Redesigning a minibinder against a bacterial CULT domain

A tryptophan, its broad indole ring projecting from a strand, marked the binding site on this target, a bacterial CULT domain-containing protein. Around it lay tyrosines, leucines, histidines and asparagines, offering both nonpolar surface and hydrogen bond partners.

Target sequence: MHTKRGSFCAGAGGNGKNAFHCFFCGLAITSSDRFTTISHSNIHCFTNPSGLRCEIYTFSSCPGAIPYGQPTDEHSWFPEFRWSLALCRQCKNHLGWHYTSISKLSKPRGFWGLLSYHLRTR

The starting design was a helical minibinder of 64 residues: QQVELSDEDVRRILRNSITSRMRRQGASEREIERVLSKLRKKSAKELRKRLQRIPSFFYAFLKQ

Folding the sequences together gives this model.
Amino acid sequence: MHTKRGSFCAGAGGNGKNAFHCFFCGLAITSSDRFTTISHSNIHCFTNPSGLRCEIYTFSSCPGAIPYGQPTDEHSWFPEFRWSLALCRQCKNHLGWHYTSISKLSKPRGFWGLLSYHLRTR
Amino acid sequence: QQVELSDEDVRRILRNSITSRMRRQGASEREIERVLSKLRKKSAKELRKRLQRIPSFFYAFLKQ
């Protein structure tokens, strides 16, 4: 008997993670092994006050991004967190937000919420 | 790490973020240019103050 060959299909490199790249410049920003669950999901859809829908992925770390600006809880999509901008480290374009917990006792202490349409998988 | 943004960086970031979102929503190039024209009329100092509030800034420009 032969099981379905997920490991046999590992002739494709045996890689279970996908890299996410900056939509604007191609810099590697993060990867699927860095997905983190916030409020029971790593995918969140929000509507801003104008009715625009924003889909974000949540990550524990984003080596290719940097936070910008003083964290604020104003209009935060995650009520227990403050946000600052997350910018591409190379081209500085806006990729999403970096969140830090308001309470020092909360877990996680921080995470990244990146706009799906500002990331590319290849 | 503290990032420094030039006036040109601020304008580019806002232009690209607005354009990307408007295209995703099916806006025409003409509609995009109308919004970008309004963006160019604002000073870099004003745009820098609003950069951290990109969703609200977007909202204001789209409504006009």

Every structure and every effect on binding described here was computed, and none was measured. Each variant was made from the current lead, the best design up to that point, and compared with it.

The first edit was S20T, in helix 1, where the binder's Ser20 hydrogen bonded to target His118. Placed in the starting design, it shifted predicted binding unfavorably and was dropped. The threonine rested against target Phe23 without that bond, and contacts along binder helix 4 rearranged. Its extra methyl group may have kept the hydroxyl from reaching the histidine.

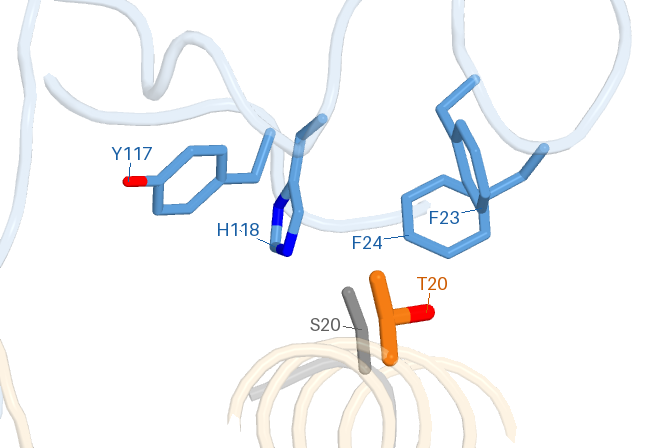
S20T is shown near target Phe23, Phe24, Tyr117 and His118, with the old side chain gray, the new one orange and the target's residues blue. Throughout, dashed lines are the polar contacts of just the one model drawn; a bond that most other predictions lack is treated as absent in the text.

S17T changed a serine one helical turn away that grazed target His94 and His118. This variant's modelled grip was looser than before, so the serine stayed. Thr17 brushed only His94. The contacts explained little, though a side chain branched near the backbone generally sits less comfortably in a helix.

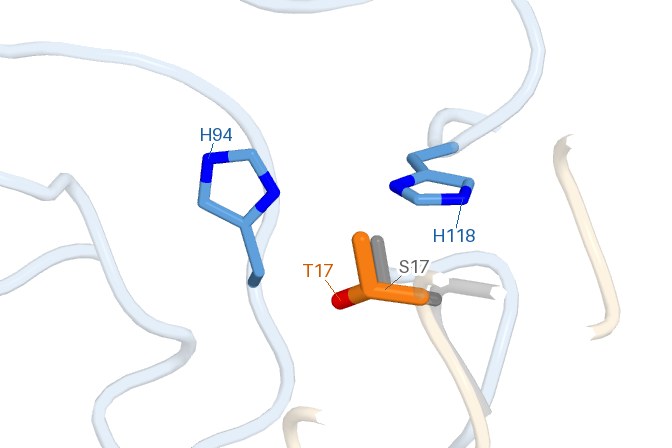
S17T is shown beside target His94 and His118.

L51F, in helix 3, replaced a leucine that lay against target Leu85. With this edit, predicted binding went up, and the variant became the current lead. Phe51 kept that contact and also reached target Tyr68, while binder Ile13 gained a contact with target Asn93 and helix 4 lost some packing. The ring probably covered the nonpolar patch more fully than leucine could.

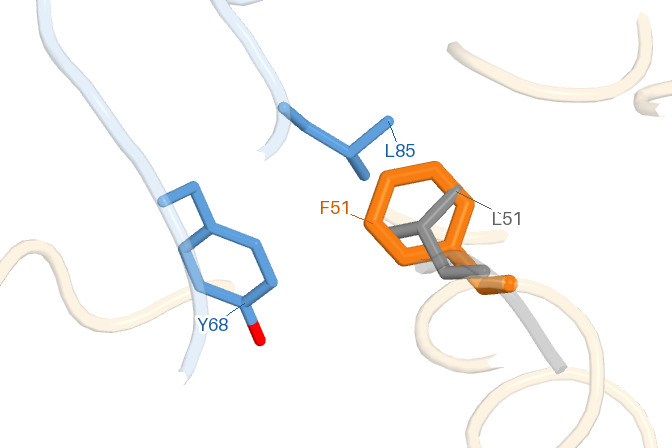
L51F is shown with target Tyr68 and Leu85.

D9E, Q25N and P55D came together. In helix 1, Asp9 had no lasting contact and Gln25 grazed target Leu52; in helix 4, Pro55 sat against target Trp83 and Trp97. With the current lead as the baseline, the edits raised predicted affinity greatly, and all were carried forward.

The binder settled into a shifted pose. Asp55 hydrogen bonded to target Asn48, Asn25 pressed against target Leu52 and bonded to the backbone of target Arg53, and Glu9 just reached target Lys92. Binder Ser17 now bonded to target His94, and binder Arg21 met target Leu115, although some earlier contacts disappeared. The new polar pairings plausibly anchored a better fit, but no edit could be credited alone.

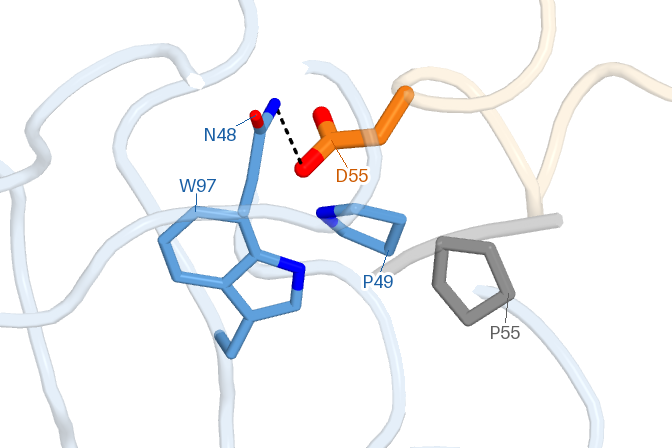
P55D is shown with target Asn48, Pro49 and Trp97, the old binder laid onto the new pose.

The next variant combined V3A, I13V and Y59F. Val3, in the opening loop, touched target Ile66, Tyr68 and Lys92; Ile13, in helix 1, touched target Lys92 and Asn93; and Tyr59, in helix 4, touched target Pro49 and Ser50. Together the edits moved computed binding unfavorably and were discarded. Ala3 only skimmed target Tyr68, Val13 kept the same partners, and Phe59 lay on target Ser50 and Leu52. Each edit removed atoms, so thinner packing was a likely cause.

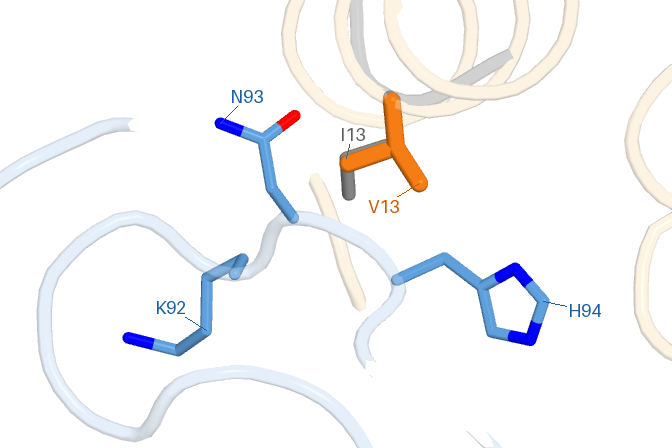
I13V is shown with target Lys92, Asn93 and His94.

R12Y, R24Y and F58Y introduced tyrosines. In helix 1, Arg12 had bonded to the backbone of target Cys91 and Arg24 had leaned on target Tyr117; Phe58, in helix 4, had touched target Leu52. The predicted grip was about as tight as before, and the current lead stood. Tyr12 met target Asn93, Tyr24 spread over target Arg53, Cys54 and Tyr117, and Tyr58 made only glancing contact. Binder Asp55 lost its bond to target Asn48, so gains and losses may have cancelled.

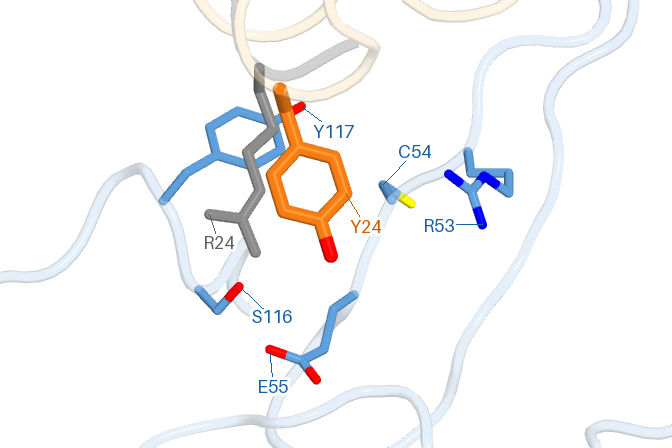
R24Y is shown with target Arg53, Cys54, Glu55, Ser116 and Tyr117.

L5P, R12Q and S17R altered the loop leucine resting on target Tyr68 and Lys92, the arginine bonded to target Cys91, and the serine bonded to target His94. Predicted binding went down sharply, and the variant was rejected. Its placement was too uncertain to read contacts from. Arginine may have been too large for the serine's space, or proline may have bent the loop.

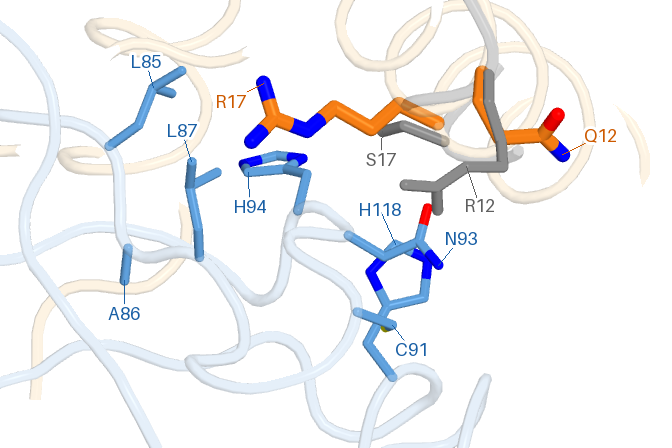
S17R and R12Q are shown near target Cys91, Asn93, His94 and His118, the variant laid onto the earlier design's pose.

Q2I, N16S and Y59T followed. Gln2, in the opening loop, skimmed target Tyr68 and Gly69; Asn16, in helix 1, touched target Phe24 and bonded to target Asn93; and Tyr59 covered target Pro49 and Ser50. Relative to the current lead, the edits lowered expected affinity greatly and were not kept. Ile2 found no stable partner, Ser16 preserved the asparagine's contacts, and Thr59 bonded to the backbone of target Ser50 but left the proline. Losing the ring may have mattered, though the contacts hardly explained so large a fall.

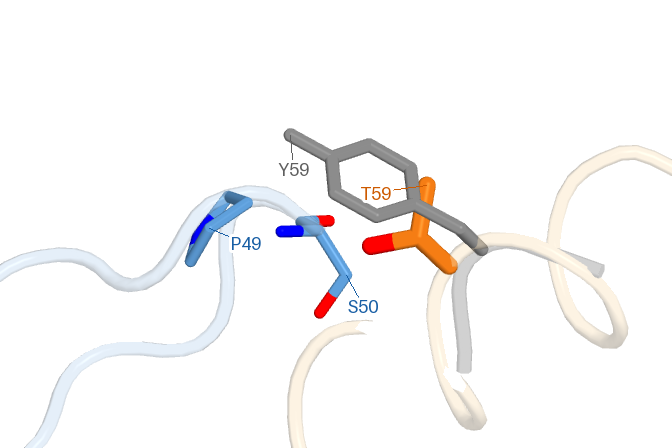
Y59T is shown with target Pro49 and Ser50.

Q2L, R12Y and Q52T changed the lightly engaged Gln2, the backbone-bonding Arg12, and a loop glutamine that lay against target Gly69 and Trp83 while bonding to the backbone of target Gln70. In the current lead, they shifted modelled binding unfavorably and were set aside. Leu2 made no lasting contact, Tyr12 bonded to target Asn93, and Thr52 traded the glutamine's partners for target Tyr68. Threonine's shorter reach was a plausible contributor.

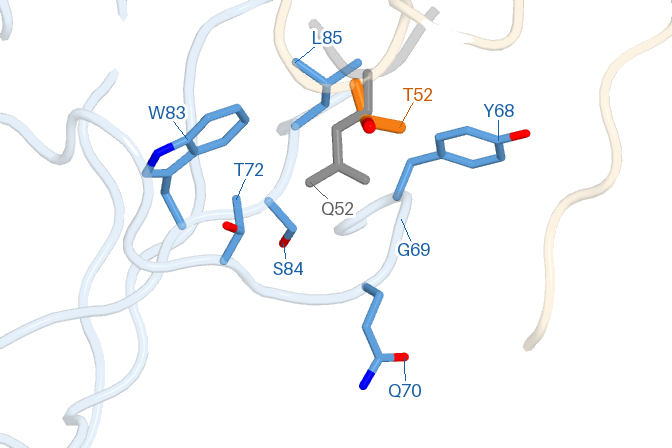
Q52T is shown with target Tyr68, Gly69, Gln70 and Trp83.

R21E, Q52N and F58E were tried next. Arg21 stretched from helix 1 across target Trp97, Leu115, Tyr117 and His118, Gln52 held the backbone of target Gln70, and Phe58 touched target Leu52. The variant's computed grip was looser, and the current lead stayed. Glu21 reached only target Leu52, and Asn52 lost the backbone bond. Glu58 bonded to target Asn48 and Ser50, but binder Ser17 and Asp55 lost their bonds to target His94 and Asn48. The new hydrogen bonds apparently did not repay what was given up.

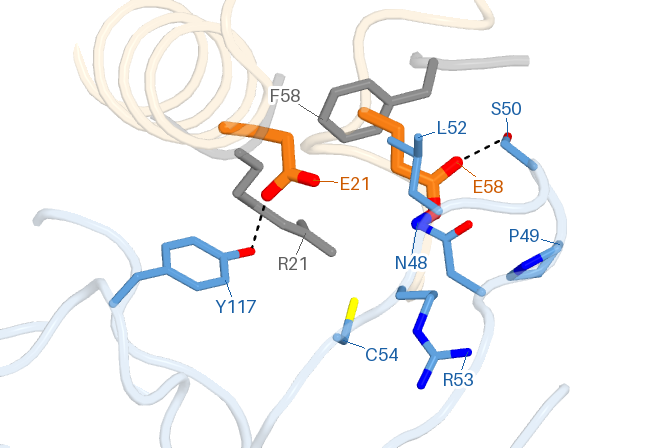
R21E and F58E are shown with target Asn48, Ser50, Leu52 and Tyr117.

I13H alone replaced the isoleucine lying against target Lys92 and Asn93. Predicted binding went down steeply, so isoleucine was retained. His13 touched only the asparagine, the pose moved, and binder Val3, Ser17 and Arg21 each lost some packing. A flat, polar ring probably could not substitute for an aliphatic side chain along the lysine's hydrocarbon stem.

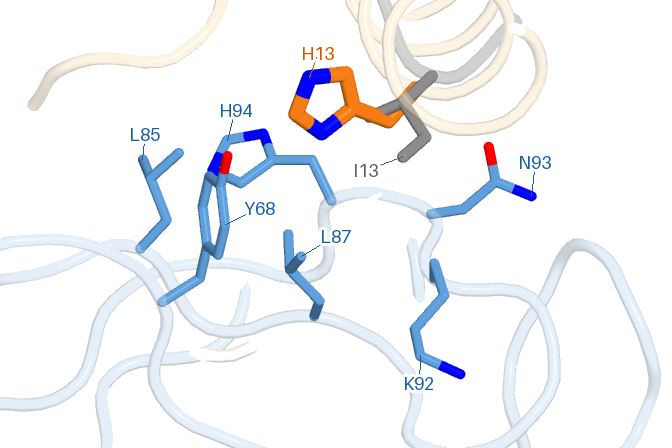
I13H is shown with target Leu87, Lys92, Asn93 and His94.

S17D, F51Y and R53H changed the serine bonded to target His94, the ring on target Tyr68 and Leu85, and a binder loop arginine that formed a salt bridge with target Glu74. Against the current lead, they lowered predicted affinity and were dropped. Asp17 and Tyr51 kept their predecessors' contacts, while His53 gave up the bridge and lay on target Trp83. The lost charge pair was the most visible explanation, though burying more polar groups could also have cost something.

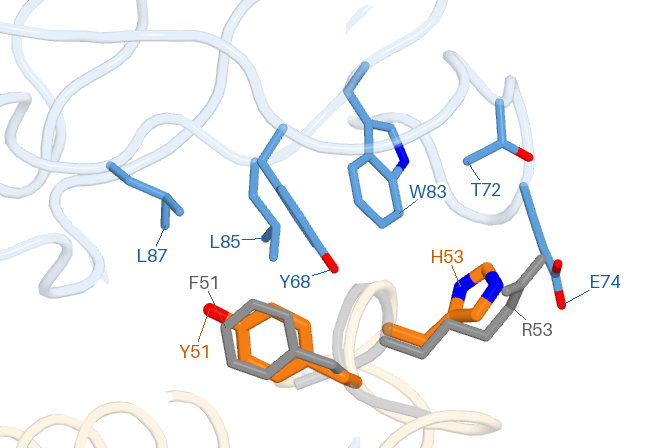
F51Y and R53H are shown with target Tyr68, Glu74, Trp83 and Leu85.

I13W, S20Q and I54Y each enlarged a side chain. Ile13 touched target Lys92 and Asn93, Ser20 bonded to target His118, and Ile54, in helix 4, touched target His94. The edits shifted computed binding very unfavorably and were discarded. No reliable pose emerged, so crowding was only a reasonable guess.

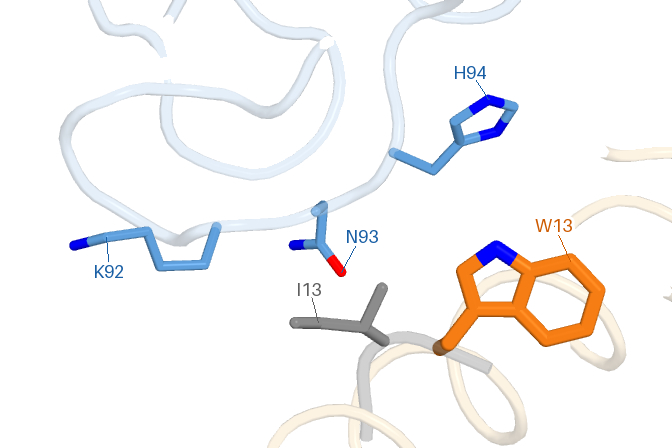
I13W is shown with target Lys92, Asn93 and His94.

R24E reversed the charge of the residue leaning on target Tyr117. The modelled grip was essentially no tighter or looser, and the current lead kept its arginine. Glu24 leaned on the same tyrosine, suggesting that this contact depended on the side chain's carbon stem more than its charge.

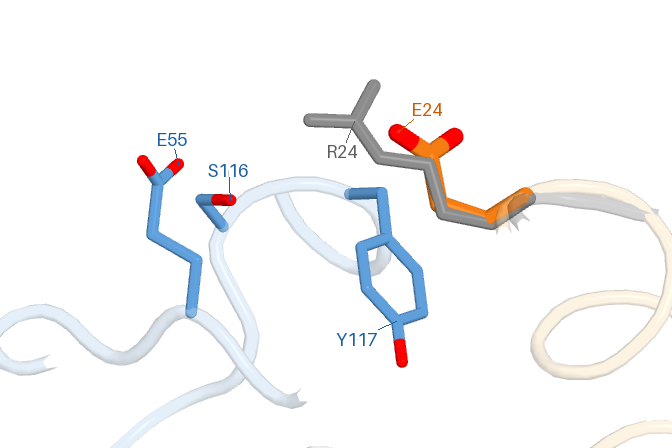
R24E is shown with target Glu55, Ser116 and Tyr117.

A27F, A44V and F57Y lay in a loop, helix 3 and helix 4 respectively, at positions with no persistent target contact. With these edits, predicted binding went up, and the variant became the current lead. Phe27 just brushed target Leu52, while Val44 and Tyr57 still had no regular partner. The contacts did not explain the gain; an effect on the binder's own fold was possible.

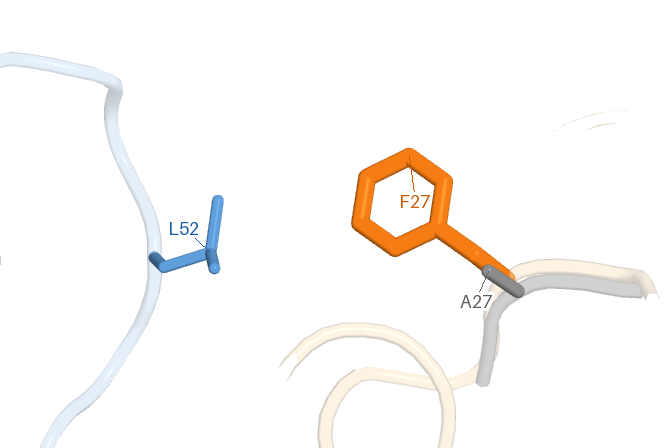
A27F is shown with target Leu52.

V3I, R21M and Q52E altered the valine on target Ile66, Tyr68 and Lys92, the arginine spanning target Trp97, Leu115, Tyr117 and His118, and the glutamine beside target Gly69, Gln70 and Trp83. Compared with the current lead, they lowered expected affinity and were not adopted. Ile3 kept the valine's partners, Met21 touched only target Leu52 and Tyr117, and Glu52 kept the backbone bond but exchanged target Trp83 for Tyr68. Lost contact with the tryptophans may have contributed.

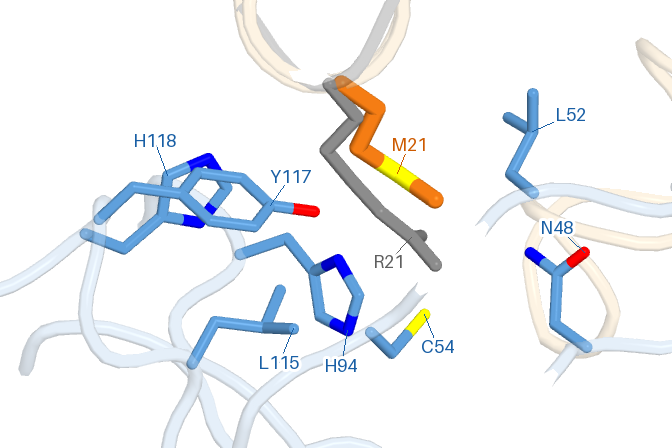
R21M is shown with target Leu52, Leu115, Tyr117 and His118.

The best design overall therefore carried D9E, Q25N, A27F, A44V, L51F, P55D and F57Y. It was predicted to bind far better than the starting design, with a confidently modelled interface.

Final sequence: QQVELSDEEVRRILRNSITSRMRRNGFSEREIERVLSKLRKKSVKELRKRFQRIDSYFYAFLKQ

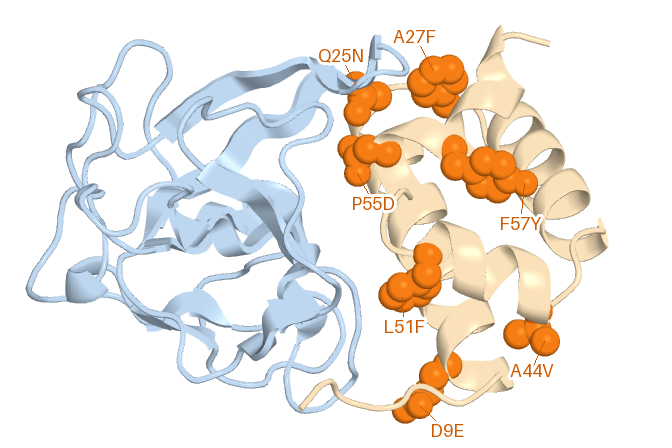
The whole final complex is shown with the target pale blue, the binder pale orange and the side chains that differ from the start as orange spheres.

For this target, single edits gave the clearest lessons. The predictions favored phenylalanine at binder position 51 across target Tyr68 and Leu85, aliphatic isoleucine at 13 against target Lys92 and Asn93, and small serines at 17 and 20 facing target His94 and His118. They disfavored histidine at 13 and even threonine in place of either serine, whereas position 24 accepted either charge.

Less certainly, because the edits came in groups, the predictions favored short polar side chains at binder positions 25 and 55, bonding to the target's Arg53 backbone and Asn48. They also favored keeping the binder's Val3 on target Ile66 and Tyr68, Asn16 beside target Asn93, Arg21 across target Trp97 and Leu115, Gln52 at the target's Gln70 backbone, Arg53 paired with target Glu74, and Tyr59 over target Ser50. Combinations that shortened these side chains, changed their charge, or added bulk at positions 13, 17 and 20 were the ones the predictions advised against.